# A minibinder on the helical face of FliJ

The starting design was a 70-residue minibinder set against a helical surface of the flagellar protein FliJ from a Betaproteobacteria bacterium. All structures and changes in binding described here were computed, and none was measured at the bench.

Target sequence: MKPRSCWSVLAKKAKDEEEVAQTAAARARNKVLELQQSRQRMSDLLDDYKQRALAAQSQLQTMAQATNSRQFLLQLQSLVDRVDADLKVALRELEQAKAMLLQATHQRMKMETMQEKDLEAVQKWERQRDQKEMDSLGLTLYNLKA

Starting binder sequence: SPEELRRMTVEEFVRRFRGQGEEMERALREFGRESGRIAELLVAILINAFRTGTISVEEVARLFLMKVSD

Modelled complex:
Amino acid sequence: MKPRSCWSVLAKKAKDEEEVAQTAAARARNKVLELQQSRQRMSDLLDDYKQRALAAQSQLQTMAQATNSRQFLLQLQSLVDRVDADLKVALRELEQAKAMLLQATHQRMKMETMQEKDLEAVQKWERQRDQKEMDSLGLTLYNLKA
Amino acid sequence: SPEELRRMTVEEFVRRFRGQGEEMERALREFGRESGRIAELLVAILINAFRTGTISVEEVARLFLMKVSD
């Protein structure tokens, strides 16, 4: 009885697919980190300008100056909103990649378990065969003494 | 060059571009073209605000050097 090569092929395939899923999850995680940093920097920019604009409002301003300052704030806020939208998408993609990785890990474990069981069955068969051969050799030697 | 802009301090930026608004705008646009969509939008916002007198060279430097990526 021989080990069934299908389990070895399936285990190797499952391991390769797990590695692909690991790479995809790592890439998705890095994208989230980059967007989180970008969002934080943009939020800091917005907060910094708001503080300076508030200080300028305590001084005399023209209507044009007030309008321009408010338009600039709105443009910066719109940019932050775009980064937030991208971050939400990246977070969903990360969760999808993590789910695919979990599934690939479970499949790899299953195939490796089947591979182990097949190997154990072959080893048991080989031990039984070897014992039968030793028993037969002992009987042959006994008969020759006669 | 975009790499030189990344490495500047606020003081270096102001010293380099005070009185040199057209050169500043050109350098920022070059940076935006090489640095992606969000950077391109930020640069456009900063340049327009500078042209209207809404922000100074010092504010451009401060806001730009807190850049979106990298």

The binder's helix 4 laid I38, L41, L42, I45, L46 and A49 along a largely hydrophobic strip running from the target's V83 through L79 to F72. T54 and I55 followed in a loop, and helix 5 placed L63 and M66 on the target's L45. At the margins, the binder's R37 and R62 lay near like charges, the target's R82 and R52. Each mutant was compared with the template, the best design up to that point.

## Helix 4 and its flanks

The first mutant combined L42V with R62K. The leucine had rested on the target's L79, and the arginine had stood near its R52. Predicted binding was far worse, with no reliable placement of the binder. Valine is shorter than leucine and less suited to a helix, which may have loosened the packing, although the lysine could also have contributed.

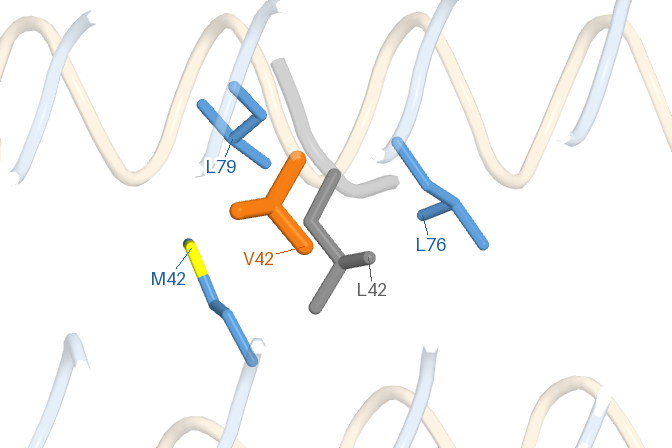
L42V beside the target's M42, L76 and L79, with the old side chain in gray, the new one in orange and target residues in blue. Throughout, dashed lines are the polar contacts of just the one model drawn; the text counts only contacts that most of the models share.

I38E and L41I altered two side chains on the target's L79; I38 also reached its V83, and L41 its R82. This mutant was predicted to bind worse. The glutamate lay near the target's D86, the isoleucine only grazed its partners, and the binder's L42 lost L79, though its M66 gained the target's M42. Thinner hydrophobic cover and repulsion between acids were plausible causes.

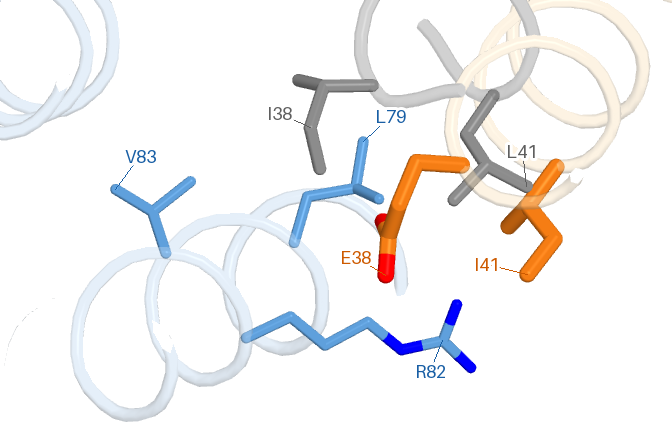
I38E and L41I with the target's L79, R82 and V83.

L41T came with I45A, at a position where isoleucine had touched the target's F72, Q75, L76 and L79. The pair was predicted to bind far worse and gave no dependable pose. Shrinking two side chains one helical turn apart probably left the target's L79 poorly covered.

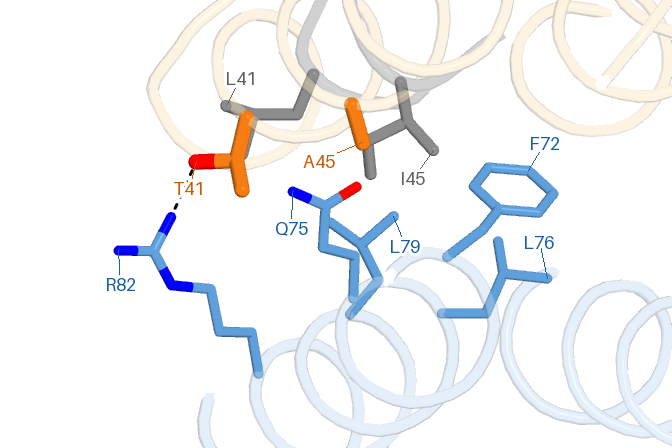
I45A and L41T with the target's F72, Q75, L76, L79 and R82.

R37E reversed the charge near the target's R82, while L41R replaced the leucine on its L79 and R82. The model predicted far worse binding. The binder shifted, and the new arginine packed on the target's L45, formed a salt bridge with D48 and hydrogen-bonded to the backbone of D44. The glutamate found no lasting partner, and contacts with the target's V83 and N68 disappeared. The new polar bonds apparently did not repay the loss of the original fit.

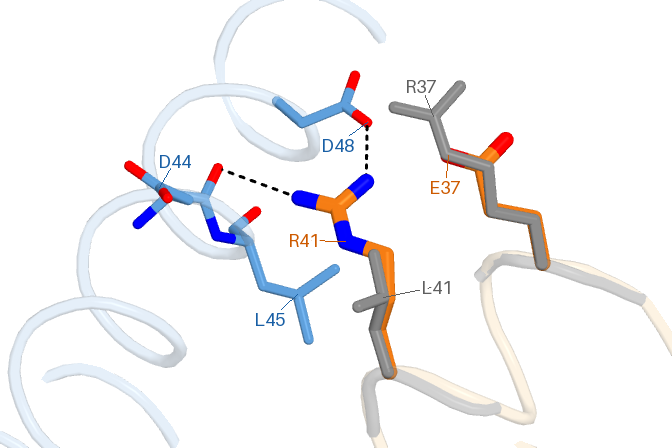
L41R and R37E with the target's D44, L45 and D48, the old binder superimposed on the new pose.

## Helix 5 and positions off the interface

S56D changed a loop residue with no regular target contact, and M66Q changed a methionine lying on the target's L45. Together they were predicted to bind far worse, and the binder's position became uncertain. Glutamine is close to methionine in size, but its polar amide may have made a poor partner for leucine.

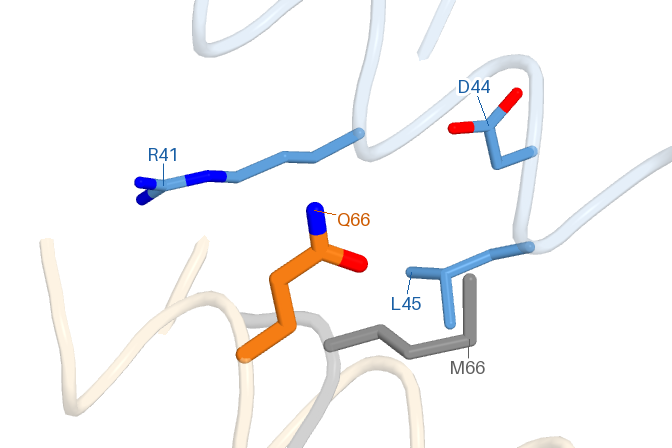
M66Q, overlaid on the template's pose, with the target's R41, D44 and L45.

A27S in helix 3 and A39I in helix 4 replaced alanines that had no steady contact with FliJ. The mutant was predicted to bind better and became the template. Neither new side chain engaged the target, but the binder's K67 now packed on the target's S38 and hydrogen-bonded through its own backbone to R41. An adjustment within the binder's fold may have been responsible; the contacts did not show how, or through which mutation.

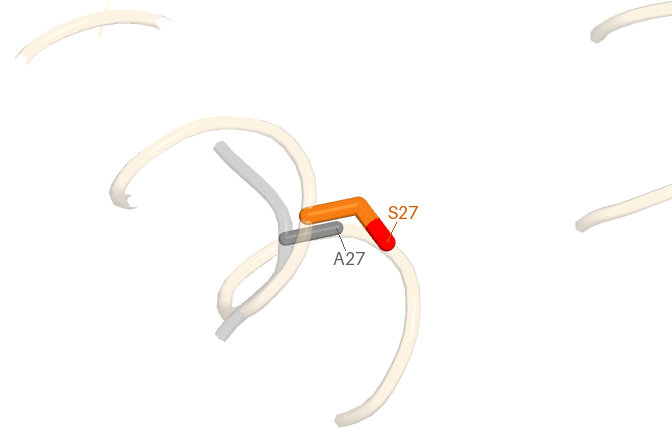
A27S, with no target residue near enough to be drawn.

## Around the target's F72, L45 and R52

I45S and A49Y exchanged two residues on the target's F72, the isoleucine also touching Q75 and L79. The prediction was for far worse binding, without a trustworthy pose. Serine probably left a polar hollow, while tyrosine may have been too large for a space that had held a methyl group.

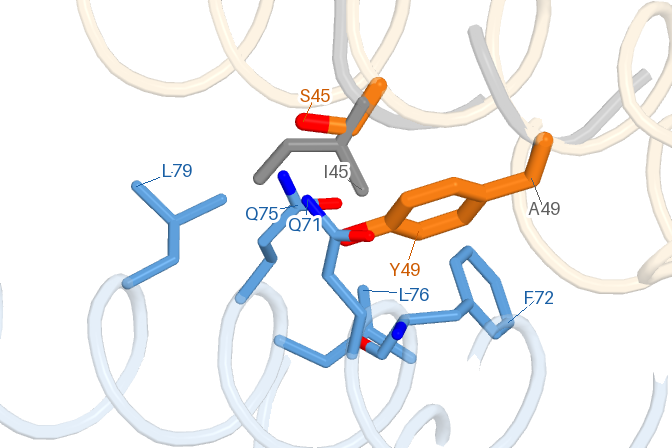
A49Y and I45S, overlaid on the template's pose, with the target's Q71, F72, Q75, L76 and L79.

L46K replaced another partner of the target's F72, and R62H replaced the arginine, which in this template packed against its R52. This mutant was predicted to bind far worse, and no convincing complex emerged. Lysine may have carried charge into a hydrophobic cluster, and histidine lacked arginine's reach.

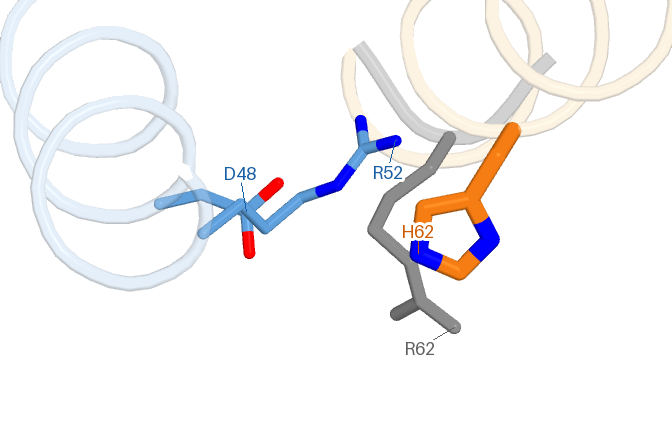
R62H with the target's D48 and R52.

L42M and L63E changed two leucines on the target's L45; the first also met its L79, the second its Y49 and F72. Binding was predicted to be far worse, with no settled arrangement. Burying a carboxylate among nonpolar side chains would be costly, though the methionine's share could not be separated.

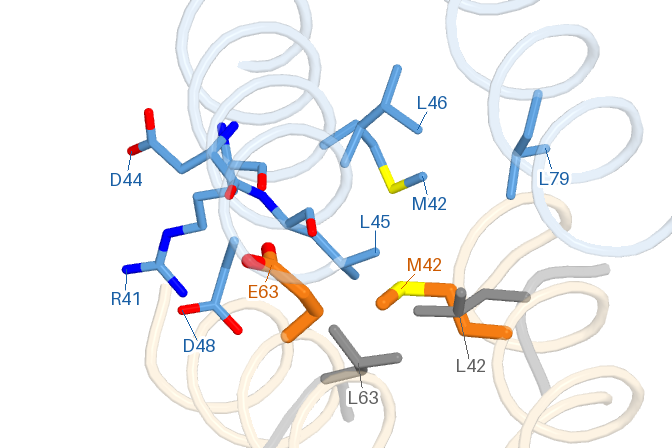
L63E and L42M, overlaid on the template's pose, with target residues including M42, L45, D48 and L79.

E58N altered a residue with no persistent target contact, while R62K altered the arginine lying against the target's R52. The model had this mutant binding worse. Lysine kept both the packing and the like-charge approach, and asparagine gained no partner, so the contacts left the decline unexplained. The milder loss hinted that valine had mattered in the L42V and R62K mutant, although the templates differed.

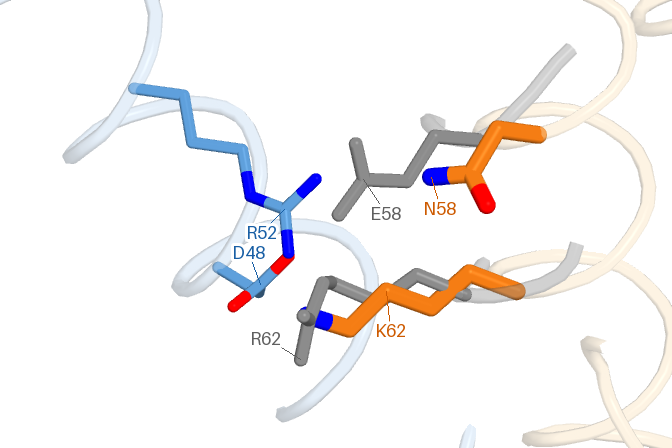
R62K and E58N with the target's D48 and R52.

L42M, at the leucine spanning the target's L45 and L79, was then paired with R62Q, opposite its R52. These were predicted to bind far worse. Methionine touched the target's M42 and L79 but no longer L45, and glutamine hydrogen-bonded to R52. The backbone of the binder's S69 lost its hydrogen bond to the target's R41. Relieving the like-charge pair was not enough, perhaps because the packing had moved.

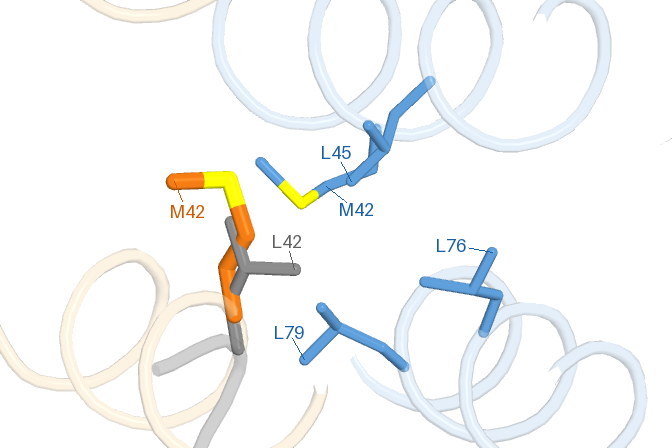
L42M with the target's M42, L45, L76 and L79.

## The loop between helices 4 and 5

T54Y enlarged a residue resting on the target's N68, and R62D reversed the charge facing its R52. Far worse binding was predicted. Tyrosine spread over the target's Y49, N68, S69 and F72 and hydrogen-bonded to S69, but aspartate held no steady contact. The binder's I38 gained the target's M42, while I55 lost F72 and M66 lost D44. The ring may have displaced its neighbor, and aspartate may have been too short to reach across.

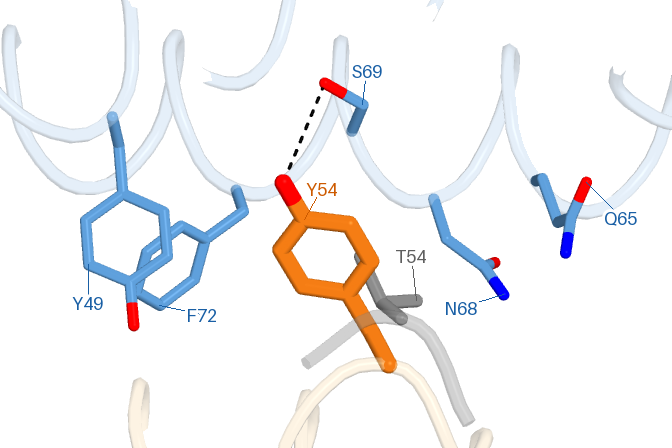
T54Y with the target's Y49, Q65, N68, S69 and F72.

I55F changed the loop's contact with the target's F72, and D70Q changed the terminal residue, which had only brushed its R41. The mutant was predicted to bind far worse and could not be placed with confidence. An aromatic ring may have crowded the site, though removing an acid near arginine might also have counted.

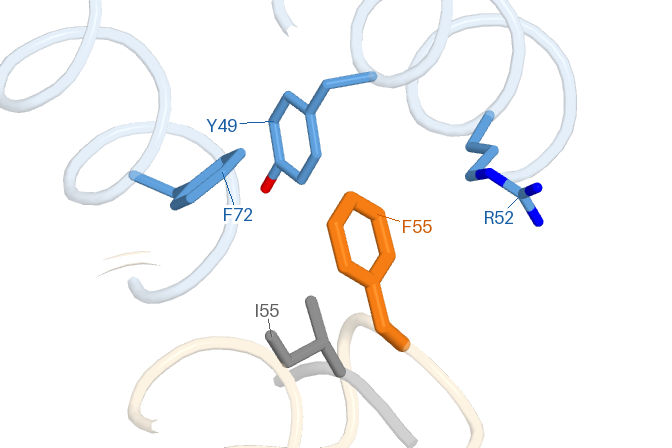
I55F with the target's Y49, R52 and F72.

I55R and R62L replaced the isoleucine on the target's F72 and the arginine against its R52. Predicted binding was again far worse, and the pose was unresolved. As with phenylalanine, a larger side chain may not have fitted at position 55, and this one also brought a charge.

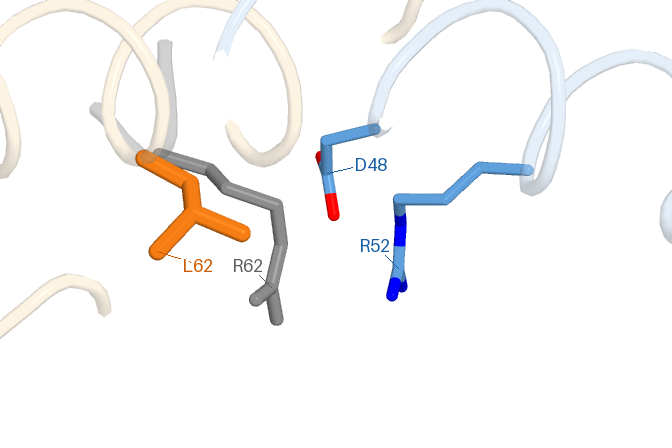
R62L, overlaid on the template's pose, with the target's D48 and R52.

## Along the strip from the target's V83 to F72

I38F changed a residue on the target's L79, R82 and V83. With it, K67A replaced a lysine that packed on the target's S38 and M42 and hydrogen-bonded to S38. This mutant was predicted to bind better, and both mutations passed into the template. Phenylalanine kept the old partners and added the target's L35 and D86, while the binder's R37 gained a salt bridge with D86. Alanine retained only the backbone hydrogen bond to the target's R41. The ring plausibly filled spare room at the end of the strip, but neither mutation was tested alone.

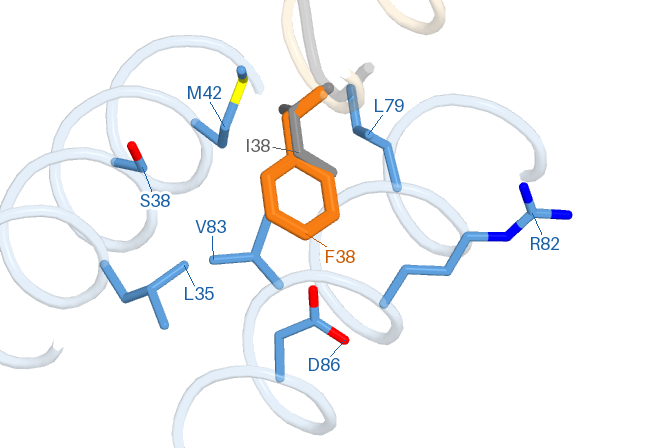
I38F with the target's L35, S38, M42, L79, R82, V83 and D86.

L42I altered a leucine now touching the target's M42, L45 and L79. R62G removed a side chain that lay against the target's R52 and now formed a salt bridge with its D48. The pair was predicted to bind far worse, leaving no credible pose. Isoleucine, like valine and methionine, may have failed to match leucine's shape, while glycine gave up the salt bridge and could have weakened helix 5.

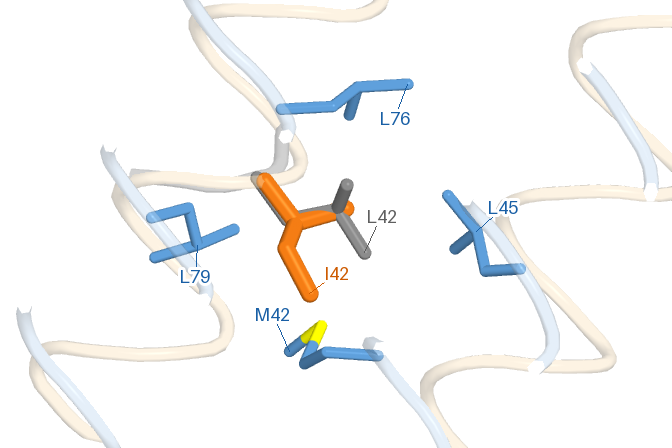
L42I, overlaid on the template's pose, with the target's M42, L45, L76 and L79.

I45Q replaced the isoleucine on the target's F72, Q75, L76 and L79, and R62P the arginine beside its D48 and R52. The model predicted far worse binding and found no consistent placement. A buried amide or a proline disrupting helix 5 could each have accounted for this.

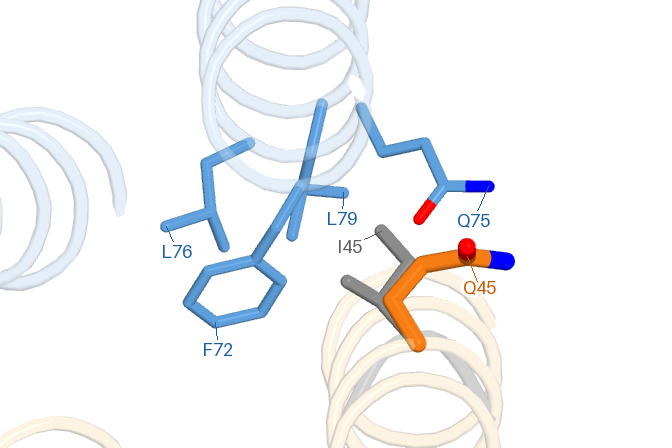
I45Q with the target's F72, Q75, L76 and L79.

L41M and A49E changed residues resting on the target's L79 and F72, respectively. This mutant was predicted to bind worse. Both contacts survived, and glutamate added a hydrogen bond to the target's Q75. That bond may not have offset the cost of holding a charge beside F72, and methionine's flexibility could have contributed.

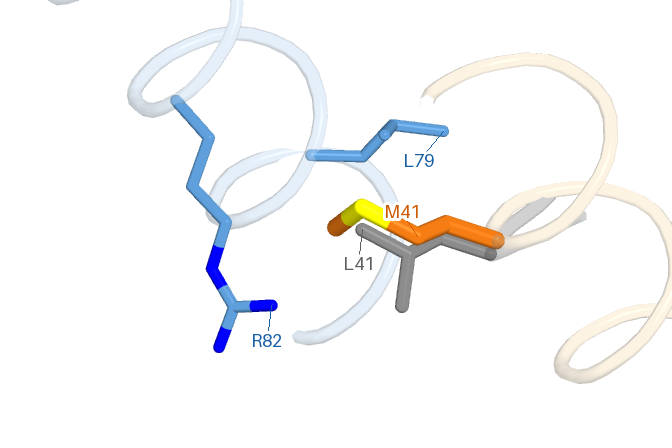
L41M with the target's L79 and R82.

## The interface as a whole

The best design carried A27S, I38F, A39I and K67A. It was predicted to bind far better than the starting design, through a confidently modelled interface.

Final binder sequence: SPEELRRMTVEEFVRRFRGQGEEMERSLREFGRESGRFIELLVAILINAFRTGTISVEEVARLFLMAVSD

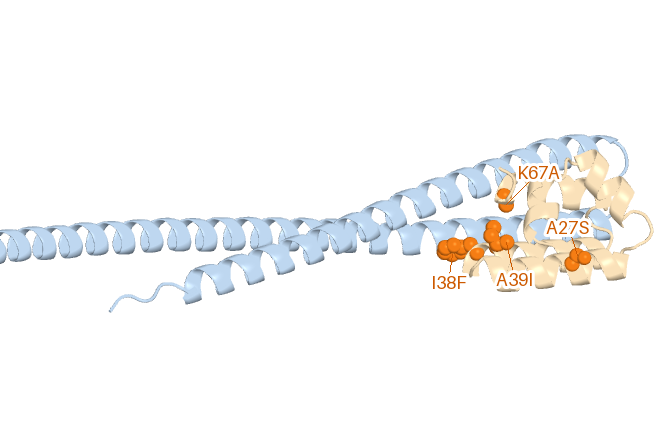
The final complex, with the target in pale blue, the binder in pale orange and side chains that differ from the start as orange spheres.

Because mutations came in pairs, the preferences at single positions remained inferences. The predictions favored continuous hydrophobic cover over the target's L45, F72 and L79. On the binder, that meant leucine at 41, 42, 46 and 63, isoleucine at 45 and 55, a small alanine at 49 and methionine at 66. There was room for phenylalanine at 38, reaching toward the target's L35 and V83.

At the rim, the predictions favored the binder's R37 and R62, paired with the target's D86 and D48. Every mutant lacking R62 was predicted to bind worse, despite that arginine's closeness to the target's R52. The binder's backbone at 67 and 69 held the target's R41, and the favored design also kept S27 and I39 away from the interface.

The predictions weighed against charged or polar side chains in the hydrophobic strip, bulkier residues at loop positions 54 and 55, glycine or proline at 62, and even conservative replacements for the binder's L42. New hydrogen bonds were no safeguard when the packing around them was lost.